The target is the transcriptional antiterminator RfaH from Polynucleobacter, and the binder is an antibody Fv made of a VH and a VL chain. The site poses a problem of mixed chemistry. Much of it is basic: Lys9, Arg11, Arg15, Arg38, Lys45 and Arg72 all carry positive charge. Among them lie the aromatic Phe14, the acidic Glu18 and the polar Asn19 and Asn22, all on helices. A binder therefore has to answer the charge while also covering greasy and polar ground. Both the structures and the binding outcomes described here were computed, not measured in a laboratory.

Residues marked VH or VL belong to the binder, the others to the target, and numbering runs sequentially along each chain.

Target sequence: MNWYVIHTKPRQEFRAQENLQNQGFEVYLPTISKEVIRSKSLEAKPEPLFARYLFIQLDQLHSNWFPIRSTRGVHQMLRFGMNTDPVKVPNELLELIKEQAKSFGQTTQKIFESNEQVMIQEGPMKGLSGSFQEIQQQANGEMRAMVLIDLLGKLQKIQVPVATLSKLH
Starting design: VH: EVQLVESGGGLVQPGRSLRLSCAASGFTFSSYDMHWVRQVPGKGLEWVSGIDDDSGNTGYVKSVKGRFTISRDNAKNSLYLQMNSLRAEDTALYYCVKFPEYDDDDYGDDSWGQGTLVTVSS VL: DIQMTQSPSTLSASVGDRVTITCRASQSISDYLAWYQQKPGKAPKFLIYKADTLARGTPSRFSGSGDGTEFSLTISSLQPDDFATYYCLELLSERNTFGQGTKVEIK

Predicted structure:
């Protein structure tokens, strides 16, 4: 059993997930929560962590791969070029994604709001902007933030000292 | 303002063909799934066919599959329904429809045309 | 194909009554369900999206609930403007299906 990548139609990540699950496939769509503060409560709205992508677990010998491409919400199975094998995702990477998605979903009242646009003011990532996810306290008492940045069209998660972040207007 | 304007309906004999057209304006047509829905006067609504934004996925109700073909021309902001081998039970008012997109920030917006009447009678 | 079954087919009620219409899917559609209202001679009017989310302009007396295979539309206090036919629609599969409709009539 290996994990592969599905490229979905725009704005149809959840539809693709549901249709693939209804066919008996095991799929994983990583999400983050966007928190909206109202006068007395927080409201969570799930959003795909990677827009237009989800993961599917398949066995080369036993799974029926044929109906995947024609599933509503699916654009294609991701490949590197024509006549190549589908891209495999290492299990360790997928478990890391699951752990980070779980951590993001537990984020509540922070100095920065979840998904707020921030800019990194110091360090090797200075000048990059991205969306704030959460704050973690380190063993030495230092506060570090998880920030999603867009590098070359792909979202990357980085951890930076909170003191290096500023809000974007 | 979103507008969907159907045309091409009329009176035809069984076994003949019609082509319905829908002219869309007021939104980015190429970004949305589009649909045909029909209604026999005094009866319920029936979804007939749908097509996604790039024509990669189409669907049909069982009673028209193999006889009707949905298509779109994104350069002309137009939706089409080619109806072949028409039967009396295809007689209905045909609507061009944009349903709400589930993951869009603009929840709950849909749009229906005024409908074009197709009558299949000997 | 996913079958959508509405119940009841016809419902008689008075102004002020609480009215509930049900819709059952033959297989799970998650929350990919919409509700429509239609009056004679008019195009359908969109009421509810994602099973429980009111469309822009839908009065607050309307509410939706359900997930999976069973869904309901409730009107908490029926108004004269609410006498109409109501349809559910599944939006998950490639073959979207309307329910057969429920006509709400004056008792």
């Amino acid at each position: 059993m290996n994990w592969y990548v599905i490229h979905t139609k725009p704005r149809q990540e959840f539809r693709a997930q549901e249709n693939l699950q209804n066919q008996g496939f095991e799929v994983y769509l990583p999400t983050i929560s966007k928190e909206v503060i109202r006068s007395k409560s927080l409201e969570a709205k799930p959003e795909p962590l990677f827009a237009r992508y989800l993961f599917i677990q398949l066995d080369q010998l036993h799974s029926n791969w044929f109906p995947i491409r024609s599933t509503r919400g699916v654009h294609q199975m991701l490949r590197f070029g024509m006549n190549t094998d589908p891209v495999k995702v290492p299990n360790e990477l997928l478990e890391l994604i699951k752990e980070q998605a779980k951590s993001f979903g537990q984020t509540t009242q922070k100095i920065f709001e979840s998904n707020e646009q921030v800019m990194i003011q110091e360090g090797p990532m200075k000048g990059l902007s991205g969306s704030f996810q959460e704050i973690q306290q380190q063993a030495n008492g230092e506060m570090r933030a998880m920030v999603l940045i867009d590098l070359l069209g792909k979202l990357q998660k980085i951890q930076v000292p909170v003191a290096t972040l500023s809000k974007l207007h | 303002e979103v507008q969907l304007v159907e045309s091409g309906g009329g009176l035809v004999q069984p076994g003949r063909s019609l082509r319905l057209s829908c002219a869309a304006s007021g939104f980015t047509f190429s970004s949305y799934d589009m649909h045909w829905v029909r209604q026999v006067p005094g009866k319920g609504l029936e979804w007939v066919s749908g097509i996604d934004d790039d024509s990669g996925n189409t669907g049909y109700v069982k009673s028209v599959k193999g006889r009707f073909t949905i298509s779109r021309d994104n350069a002309k902001n137009s939706l089409y329904l080619q109806m072949n081998s028409l039967r009396a039970e295809d007689t209905a008012l045909y609507y061009c429809v944009k349903f709400p997109e589930y993951d869009d920030d603009d929840y709950g917006d849909d749009s229906w045309g005024q409908g074009t009447l197709v009558t299949v009678s000997s | 194909d996913i079958q959508m079954t509405q119940s009841p087919s016809t419902l008689s009620a008075s102004v002020g009554d609480r009215v509930t219409i049900t819709c059952r899917a033959s297989q799970s559609i998650s929350d990919y369900l919409a509700w429509y209202q239609q009056k004679p001679g008019k195009a359908p009017k969109f009421l509810i999206y994602k099973a429980d989310t009111l469309a822009r302009g839908t009065p607050s007396r309307f509410s939706g609930s359900g997930d999976g295979t069973e869904f309901s539309l409730t009107i908490s206090s029926l108004q004269p403007d609410d006498f109409a036919t109501y349809y559910c629609l599944e939006l998950l599969s490639e073959r979207n299906t309307f329910g057969q409709g429920t006509k709400v009539e004056i008792k």

In the starting design, VH Asp52, Asp53 and Asp54 in CDR-H2 formed salt bridges with target Lys9, and VH Asp33 in CDR-H1 formed one with Arg72. On the other chain, CDR-L3 followed the target helix: VL Leu91 and Leu92 made backbone hydrogen bonds to Arg15 and Asn19, and VL Asn96 used its side chain to hydrogen-bond Arg72.

The first variant combined VH Asn57 to Trp with VL Leu91 to Ile. Carrying both mutations, the complex was predicted to be more stable than the starting design, so both were kept. VH Asn57, in CDR-H2, had only grazed target Ser70, Thr71 and Arg72, whereas Trp57 lay firmly against Arg72. VL Ile91, in CDR-L3, kept the backbone hydrogen bond to Arg15. The broad aromatic surface beside Arg72 probably contributed, though the two mutations were not separated.

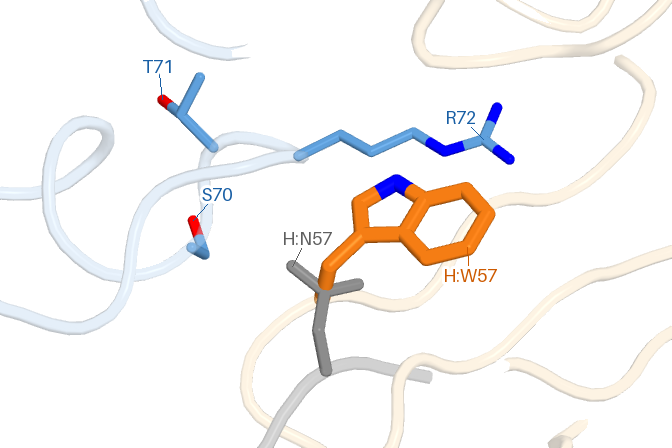
VH Asn57 to Trp near target Ser70, Thr71 and Arg72, with the old side chain in gray, the new one in orange and the target's residues in blue. The close-ups each come from a single predicted structure, whose polar contacts are dashed; the discussion ignores those that don't recur across predictions.

Next, binding was evaluated for VH Asp52 to Gly together with VL Leu92 to Arg, a pair that the model expected to hurt binding badly. The working design was unchanged. Glycine removed an acid that had paired with target Lys9, and arginine replaced a leucine that had packed against Arg15 and Glu18. The model found no trustworthy placement for this complex, so its new contacts cannot be read. Losing a negative charge near Lys9 and adding a positive one near Arg15 are both plausible causes.

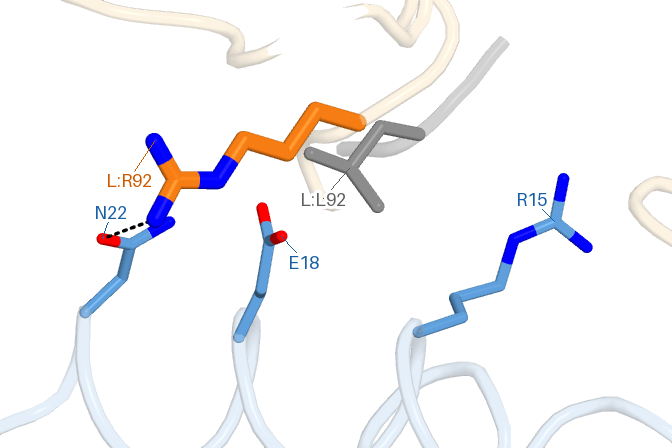
VL Leu92 to Arg, with target Arg15, Glu18 and Asn22.

Another variant carried VH Trp57 to Asn, VH Phe99 to Leu, VL Ile91 to Leu and VL Glu94 to Phe. The model said that this set weakened the interface, and the working design stood. VH Asn57 moved its packing from Arg72 to Ser70. VL Phe94, in CDR-L3, packed on Arg72, where Glu94 had used its side chain to hydrogen-bond that residue's backbone. VL Leu91 still made its backbone bond to Arg15, and VH residue 99 in CDR-H3 had no steady contact either way. Elsewhere, VL Asp52 lost its salt bridge with Arg38. Trading an acid for a neutral ring in basic surroundings may have cost something, but four mutations share the result.

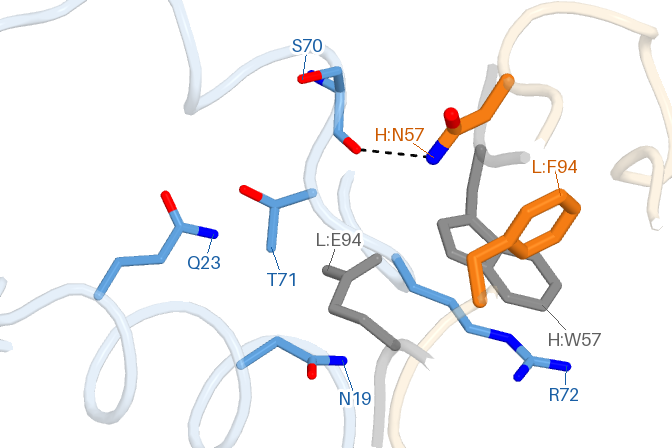
VL Glu94 to Phe and VH Trp57 to Asn, near target Asn19, Gln23, Ser70, Thr71 and Arg72.

Here is my read on VL Ser93 to Val with VL Glu94 to Thr: probably a loss in affinity, going by the prediction, so neither was adopted. VL Val93 preserved the backbone hydrogen bond to target Arg72, since that bond does not depend on the side chain. VL Thr94 let go of Arg72's backbone and hydrogen-bonded Asn19 instead. Once more an acid had left the neighborhood of a basic residue, which may be why the variant fell behind.

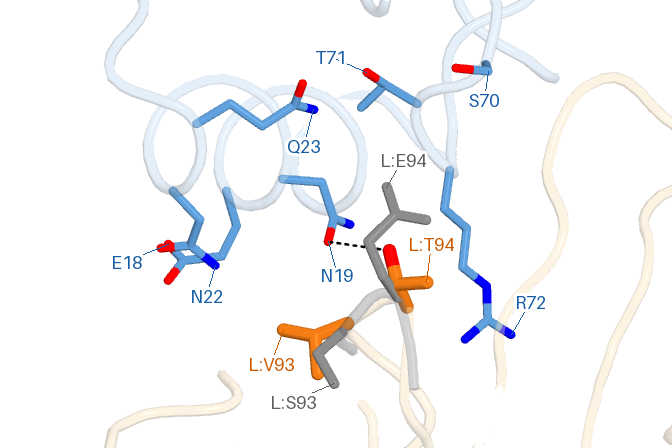
VL Glu94 to Thr and VL Ser93 to Val, near target Glu18, Asn19, Asn22, Gln23, Ser70, Thr71 and Arg72.

For the variant with VH Trp57 to Tyr and VL Leu92 to Tyr, predicted target affinity was far lower than that of the working design, which was retained. VH Trp57 had packed on Arg72, and VL Leu92 on Arg15 and Glu18. No dependable arrangement emerged for the altered complex, so the contacts cannot show which tyrosine did the harm.

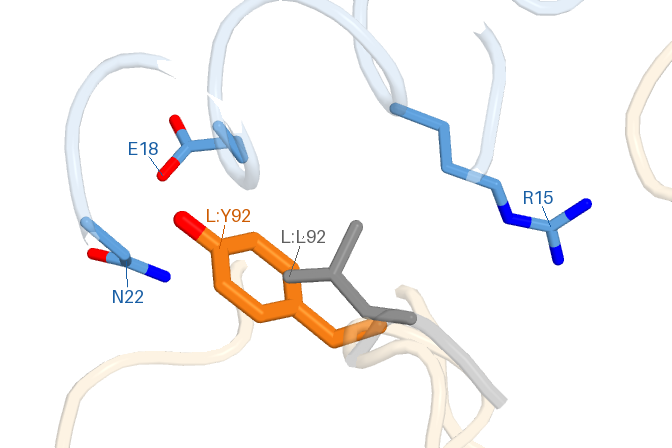
VL Leu92 to Tyr, laid onto the earlier design's pose, with target Arg15, Glu18 and Asn22.

Carrying VL Asp52 to Tyr and VL Ser93 to Leu, the complex was predicted to be more stable than the working design, and both mutations were carried forward. VL Asp52, in CDR-L2, had formed a salt bridge with target Arg38; Tyr52 packed on that arginine instead. VL Leu93 kept the backbone hydrogen bond to Arg72, and VH Trp57 now packed on Thr71 as well. An aromatic ring can lie favorably against an arginine side chain, which may explain how the lost salt bridge was repaid.

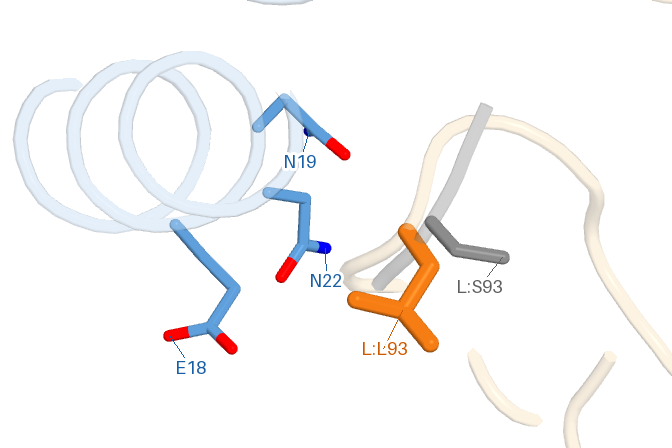
VL Ser93 to Leu, with target Glu18, Asn19 and Asn22.

Binding was then evaluated for VH Asp103 to Gln, VL Asp31 to Glu, VL Tyr32 to Ala and VL Leu92 to Tyr, which together were predicted to hurt binding severely. None was kept. In the working design VL Asp31, in CDR-L1, bridged to target Arg38 and Lys45, and its neighbor VL Tyr32 packed on Phe14. VH Asp103, in CDR-H3, only brushed Arg11. The model could not settle the new complex. Cutting Tyr32 back to alanine removed the ring that covered Phe14, a likely but unproven contributor.

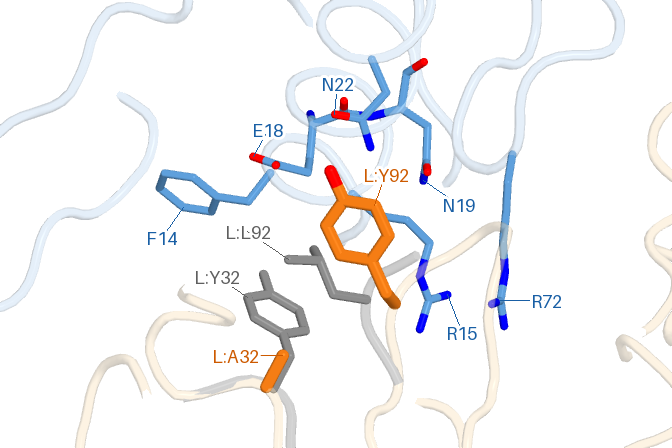
VL Leu92 to Tyr and VL Tyr32 to Ala, laid onto the earlier design's pose, with target Phe14, Arg15, Glu18, Asn19, Asn22 and Arg72.

The model said that VH Asp54 to Phe, VH Asp104 to Asn, VL Leu92 to Arg and VL Leu93 to Arg greatly weakened the interface, and the working design held. VH Asp54 had bridged to target Lys9, while VH Asp104 had no steady contact. The variant's pose was too uncertain to interpret. Still, the changes removed two acids and added two positive charges beside a basic surface, a shift in charge that probably worked against binding.

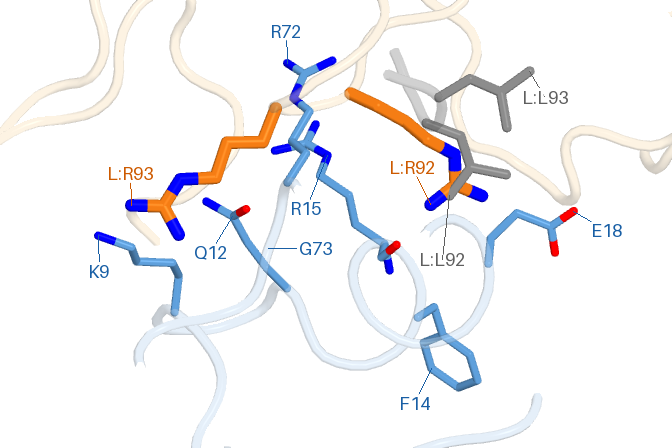
VL Leu93 to Arg and VL Leu92 to Arg, laid onto the earlier design's pose, with target Lys9, Gln12, Phe14, Arg15, Glu18, Arg72 and Gly73.

Here is my read on VL Tyr52 to Lys with VL Ile91 to Leu: probably a large loss in affinity, as modelled, and neither was taken up. The whole binder shifted on the target. VL Lys52 no longer held Arg38, VL Leu91 lost the backbone bond to Arg15, and VL Tyr32 came away from Phe14. Lysine and arginine repel each other, which may have driven the shift. Leucine is a less likely culprit, because it had made the bond to Arg15 in earlier designs.

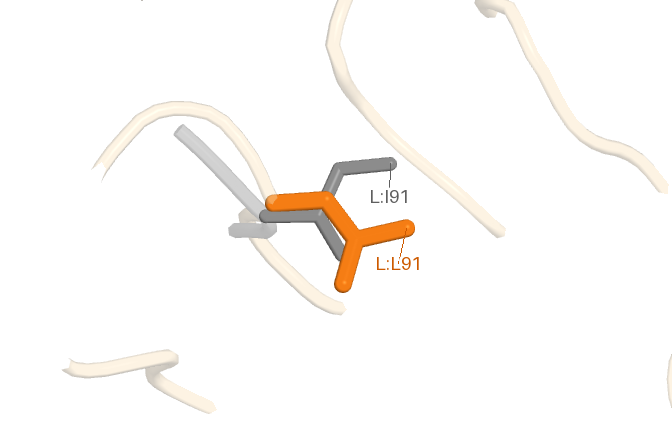
VL Ile91 to Leu, with the old binder laid onto the new pose, where no target residue is close enough to be drawn.

For VH His35 to Tyr, VH Asp103 to Gln, VL Tyr32 to Asp and VL Leu92 to Val, predicted target affinity was far lower than the working design's, so that design stayed in place. VH His35, in CDR-H1, had touched target Arg72 only lightly. VL Tyr32 had packed on Phe14, and VL Leu92 on Arg15 and Glu18. The model gave no reliable new pose. A charged aspartate is a poor substitute for an aromatic ring against Phe14, though the blame cannot be assigned to it alone.

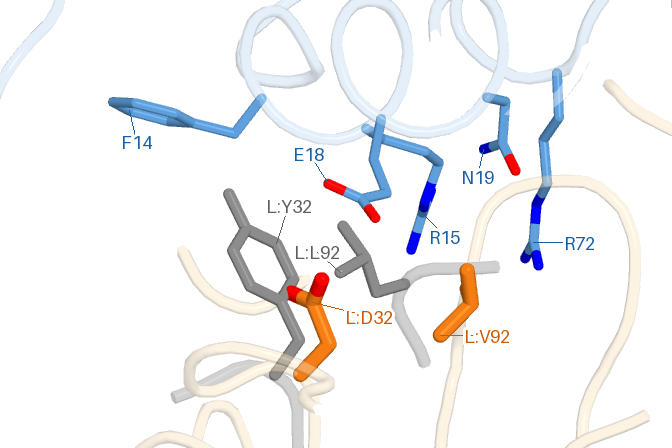
VL Leu92 to Val and VL Tyr32 to Asp, laid onto the earlier design's pose, with target Phe14, Arg15, Glu18, Asn19 and Arg72.

Carrying VH Tyr102 to Asn, VH Tyr107 to Leu, VL Glu94 to Asp and VL Arg95 to Pro, the complex was predicted to be more stable than the working design, and all four mutations joined it. VL Asp94 kept the backbone hydrogen bond to target Asn19 and packed on Arg72, while VL Asp31 gained packing on Arg38. Against that, VH Asn102, in CDR-H3, lost a backbone bond to Arg11. VH residue 107 and VL residue 95 had no steady contact before or after. These mixed changes do not clearly account for the gain.

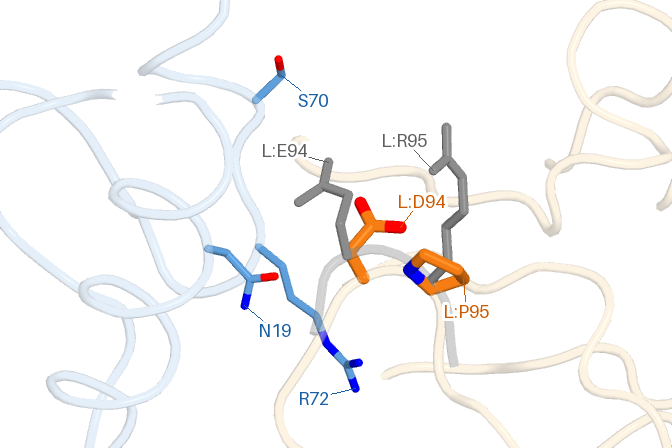
VL Glu94 to Asp and VL Arg95 to Pro, near target Asn19, Ser70 and Arg72.

Binding was evaluated for VL Leu93 to Ser and VL Asn96 to Ala, a pair predicted to hurt binding badly; the working design remained. VL Ser93 kept its backbone bond to target Arg72, but Ala96 could not replace the side-chain hydrogen bond that Asn96 had made to the same arginine. VL Asp94 also lost its contacts with Asn19 and Arg72. New VH contacts appeared, including a salt bridge from Asp104 to Arg11, yet they did not compensate. Losing asparagine's polar group is a reasonable part of the explanation.

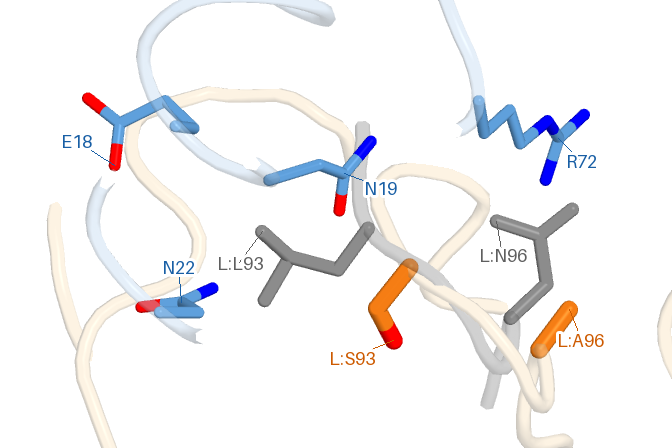
VL Leu93 to Ser and VL Asn96 to Ala, near target Glu18, Asn19, Asn22 and Arg72.

The model said that VL Tyr52 to Trp with VL Leu92 to Met left the interface about as strong as before, and the working design was not replaced. VL Trp52 packed on target Arg38 and reached Ser39 and Glu43. VL Met92 held Arg15 and Glu18, added Phe14, and kept the backbone bond to Asn19. Both replacements preserved the character of the originals, one aromatic and one flexible and greasy, which fits the even result. The extra contacts brought no predicted benefit.

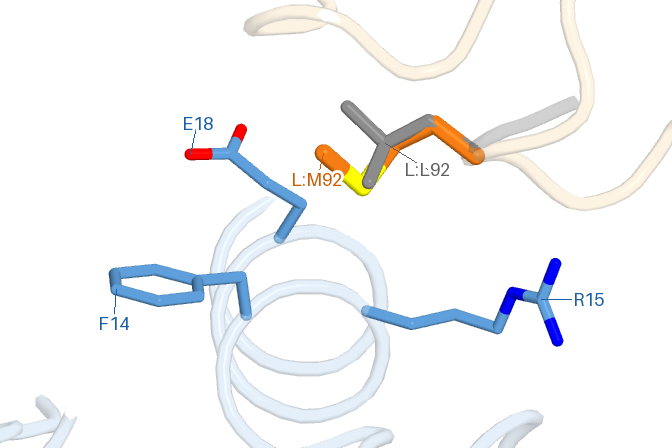
VL Leu92 to Met, with target Phe14, Arg15 and Glu18.

Here is my read on VH Asp52 to Glu with VL Asp31 to Trp: probably no real difference in affinity, by the model's estimate, so the working design was left alone. VH Glu52 still bridged to target Lys9 and also hydrogen-bonded the backbone of Gly73. VL Trp31 gave up the salt bridge with Arg38 but packed across Phe14, Arg38, Lys45 and Pro46. Keeping the acid opposite Lys9 probably helped hold the balance.

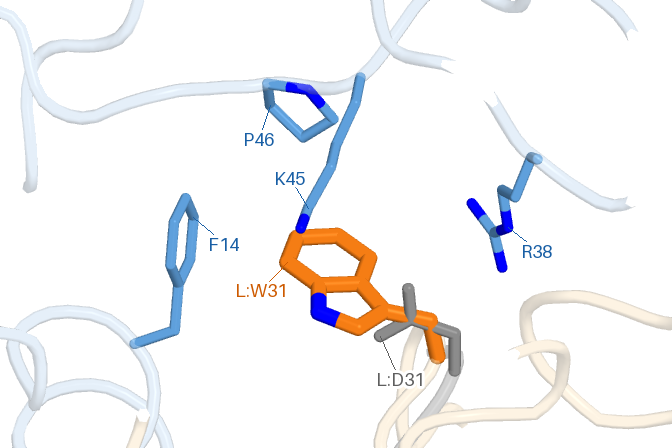
VL Asp31 to Trp, with target Phe14, Arg38, Lys45 and Pro46.

For VH Asp52 to Tyr and VH Asp53 to Gln, predicted target affinity was lower than that of the working design, which was kept. VH Tyr52 packed on target Lys9 and Arg72 and hydrogen-bonded Gln12 and the backbone of Gly73. Even so, the salt bridges from positions 52, 53 and 54 to Lys9 all disappeared, and a new one from VH Asp33 replaced them only in part. Neutral side chains cannot offer lysine the charge that aspartate does, the likeliest reason for the loss.

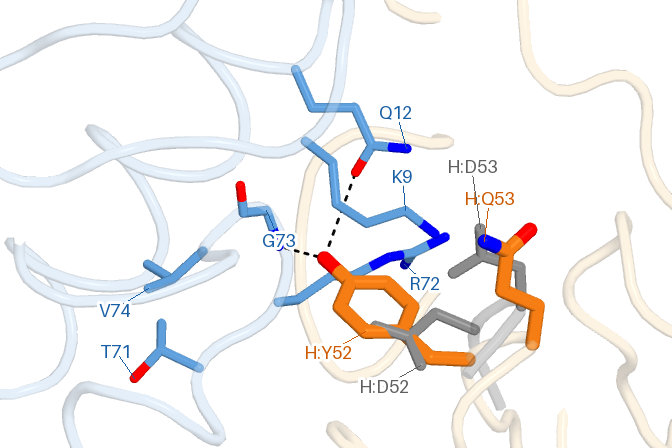
VH Asp52 to Tyr and VH Asp53 to Gln, near target Lys9, Gln12, Thr71, Arg72, Gly73 and Val74.

Carrying VH Gly56 to His, VL Tyr52 to Phe, VL Leu93 to Trp and VL Asp94 to Leu, the complex was predicted to be far less stable than the working design, and none of the four was adopted. VH His56 packed on target Arg69, VL Phe52 stayed on Arg38, and VL Trp93 spread over Glu18, Asn19 and Asn22. But VL Leu94 lost the backbone bond to Asn19, and VL Asp31 lost its salt bridge with Arg38. The missing acidic contacts may have outweighed the added packing.

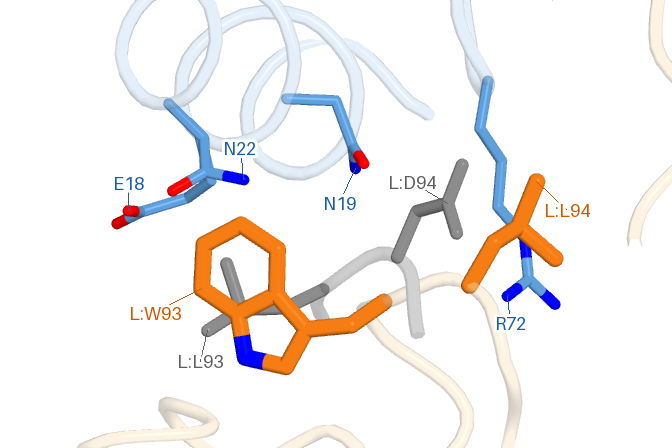
VL Leu93 to Trp and VL Asp94 to Leu, near target Glu18, Asn19, Asn22 and Arg72.

Binding was evaluated for VL Ser30 to Ala with VL Leu92 to Lys, which was predicted to hurt binding, leaving the working design as it was. VL Ser30, in CDR-L1, had only skimmed target Lys45, and Ala30 lost even that. VL Lys92 kept the backbone bond to Asn19 and packed on Phe14 and Glu18, but no longer on Arg15. Like charges at Lys92 and Arg15 offer a plausible reason, despite a new salt bridge between VH Glu101 and Arg15.

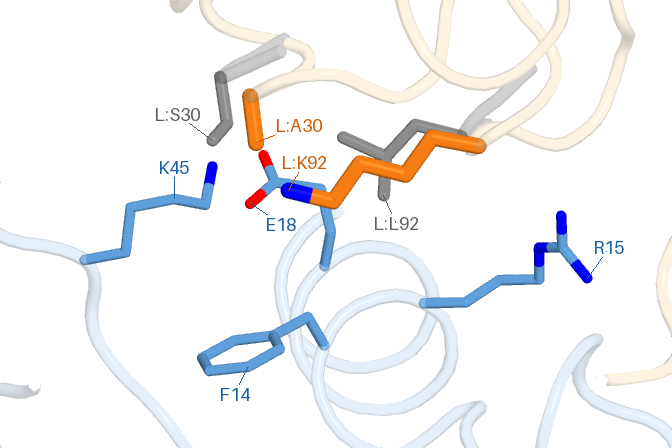
VL Leu92 to Lys and VL Ser30 to Ala, near target Phe14, Arg15, Glu18 and Lys45.

The best design overall was therefore the one that took in VH Tyr102 to Asn, VH Tyr107 to Leu, VL Glu94 to Asp and VL Arg95 to Pro, on top of VH Trp57 and VL Tyr52, Ile91 and Leu93. It was predicted to bind far better than the starting design.

Best design: VH: EVQLVESGGGLVQPGRSLRLSCAASGFTFSSYDMHWVRQVPGKGLEWVSGIDDDSGWTGYVKSVKGRFTISRDNAKNSLYLQMNSLRAEDTALYYCVKFPENDDDDLGDDSWGQGTLVTVSS VL: DIQMTQSPSTLSASVGDRVTITCRASQSISDYLAWYQQKPGKAPKFLIYKAYTLARGTPSRFSGSGDGTEFSLTISSLQPDDFATYYCLEILLDPNTFGQGTKVEIK

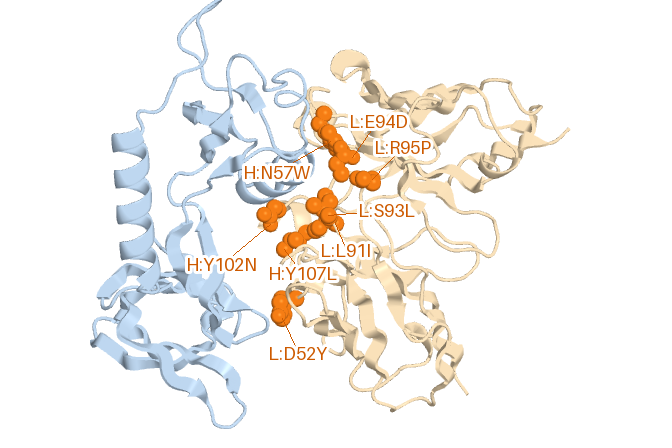
The whole final complex, with the target in pale blue, the binder in pale orange and the side chains that differ from the start as orange spheres.

Taken together, the predictions favor a binder that meets this target's positive charge with acids and covers the ground between with well-chosen packing. In CDR-H2, VH positions 52, 53 and 54 should stay acidic to face Lys9. Glutamate was tolerated at 52, while every variant that put a neutral residue at any of the three fared worse, always alongside other changes. At VH position 57, tryptophan against Thr71 and Arg72 was favored over asparagine and tyrosine, though never tested alone.

On the light chain, position 52 suits a tyrosine or tryptophan lying on Arg38. Phenylalanine kept that packing, but in a variant that failed for reasons that cannot be separated, and lysine looks best avoided. Position 32 favors tyrosine beside Phe14. Position 92 wants a flexible, uncharged side chain such as leucine or methionine; arginine, lysine, tyrosine and valine all appeared in weaker variants. At 93, leucine was favored, though its contact with Arg72 runs through the backbone and survived most substitutions. At 94 an acid, preferably aspartate, is the safer choice near Arg72, and at 96 asparagine's side-chain hydrogen bond to that same residue seems worth keeping.

Above all, the predictions advise against adding positive charge to the light-chain positions that face Arg15, Arg38 and Arg72. They also caution that new contacts alone promise little: several variants gained packing or hydrogen bonds and still ranked lower, most clearly when acidic contacts were lost in exchange.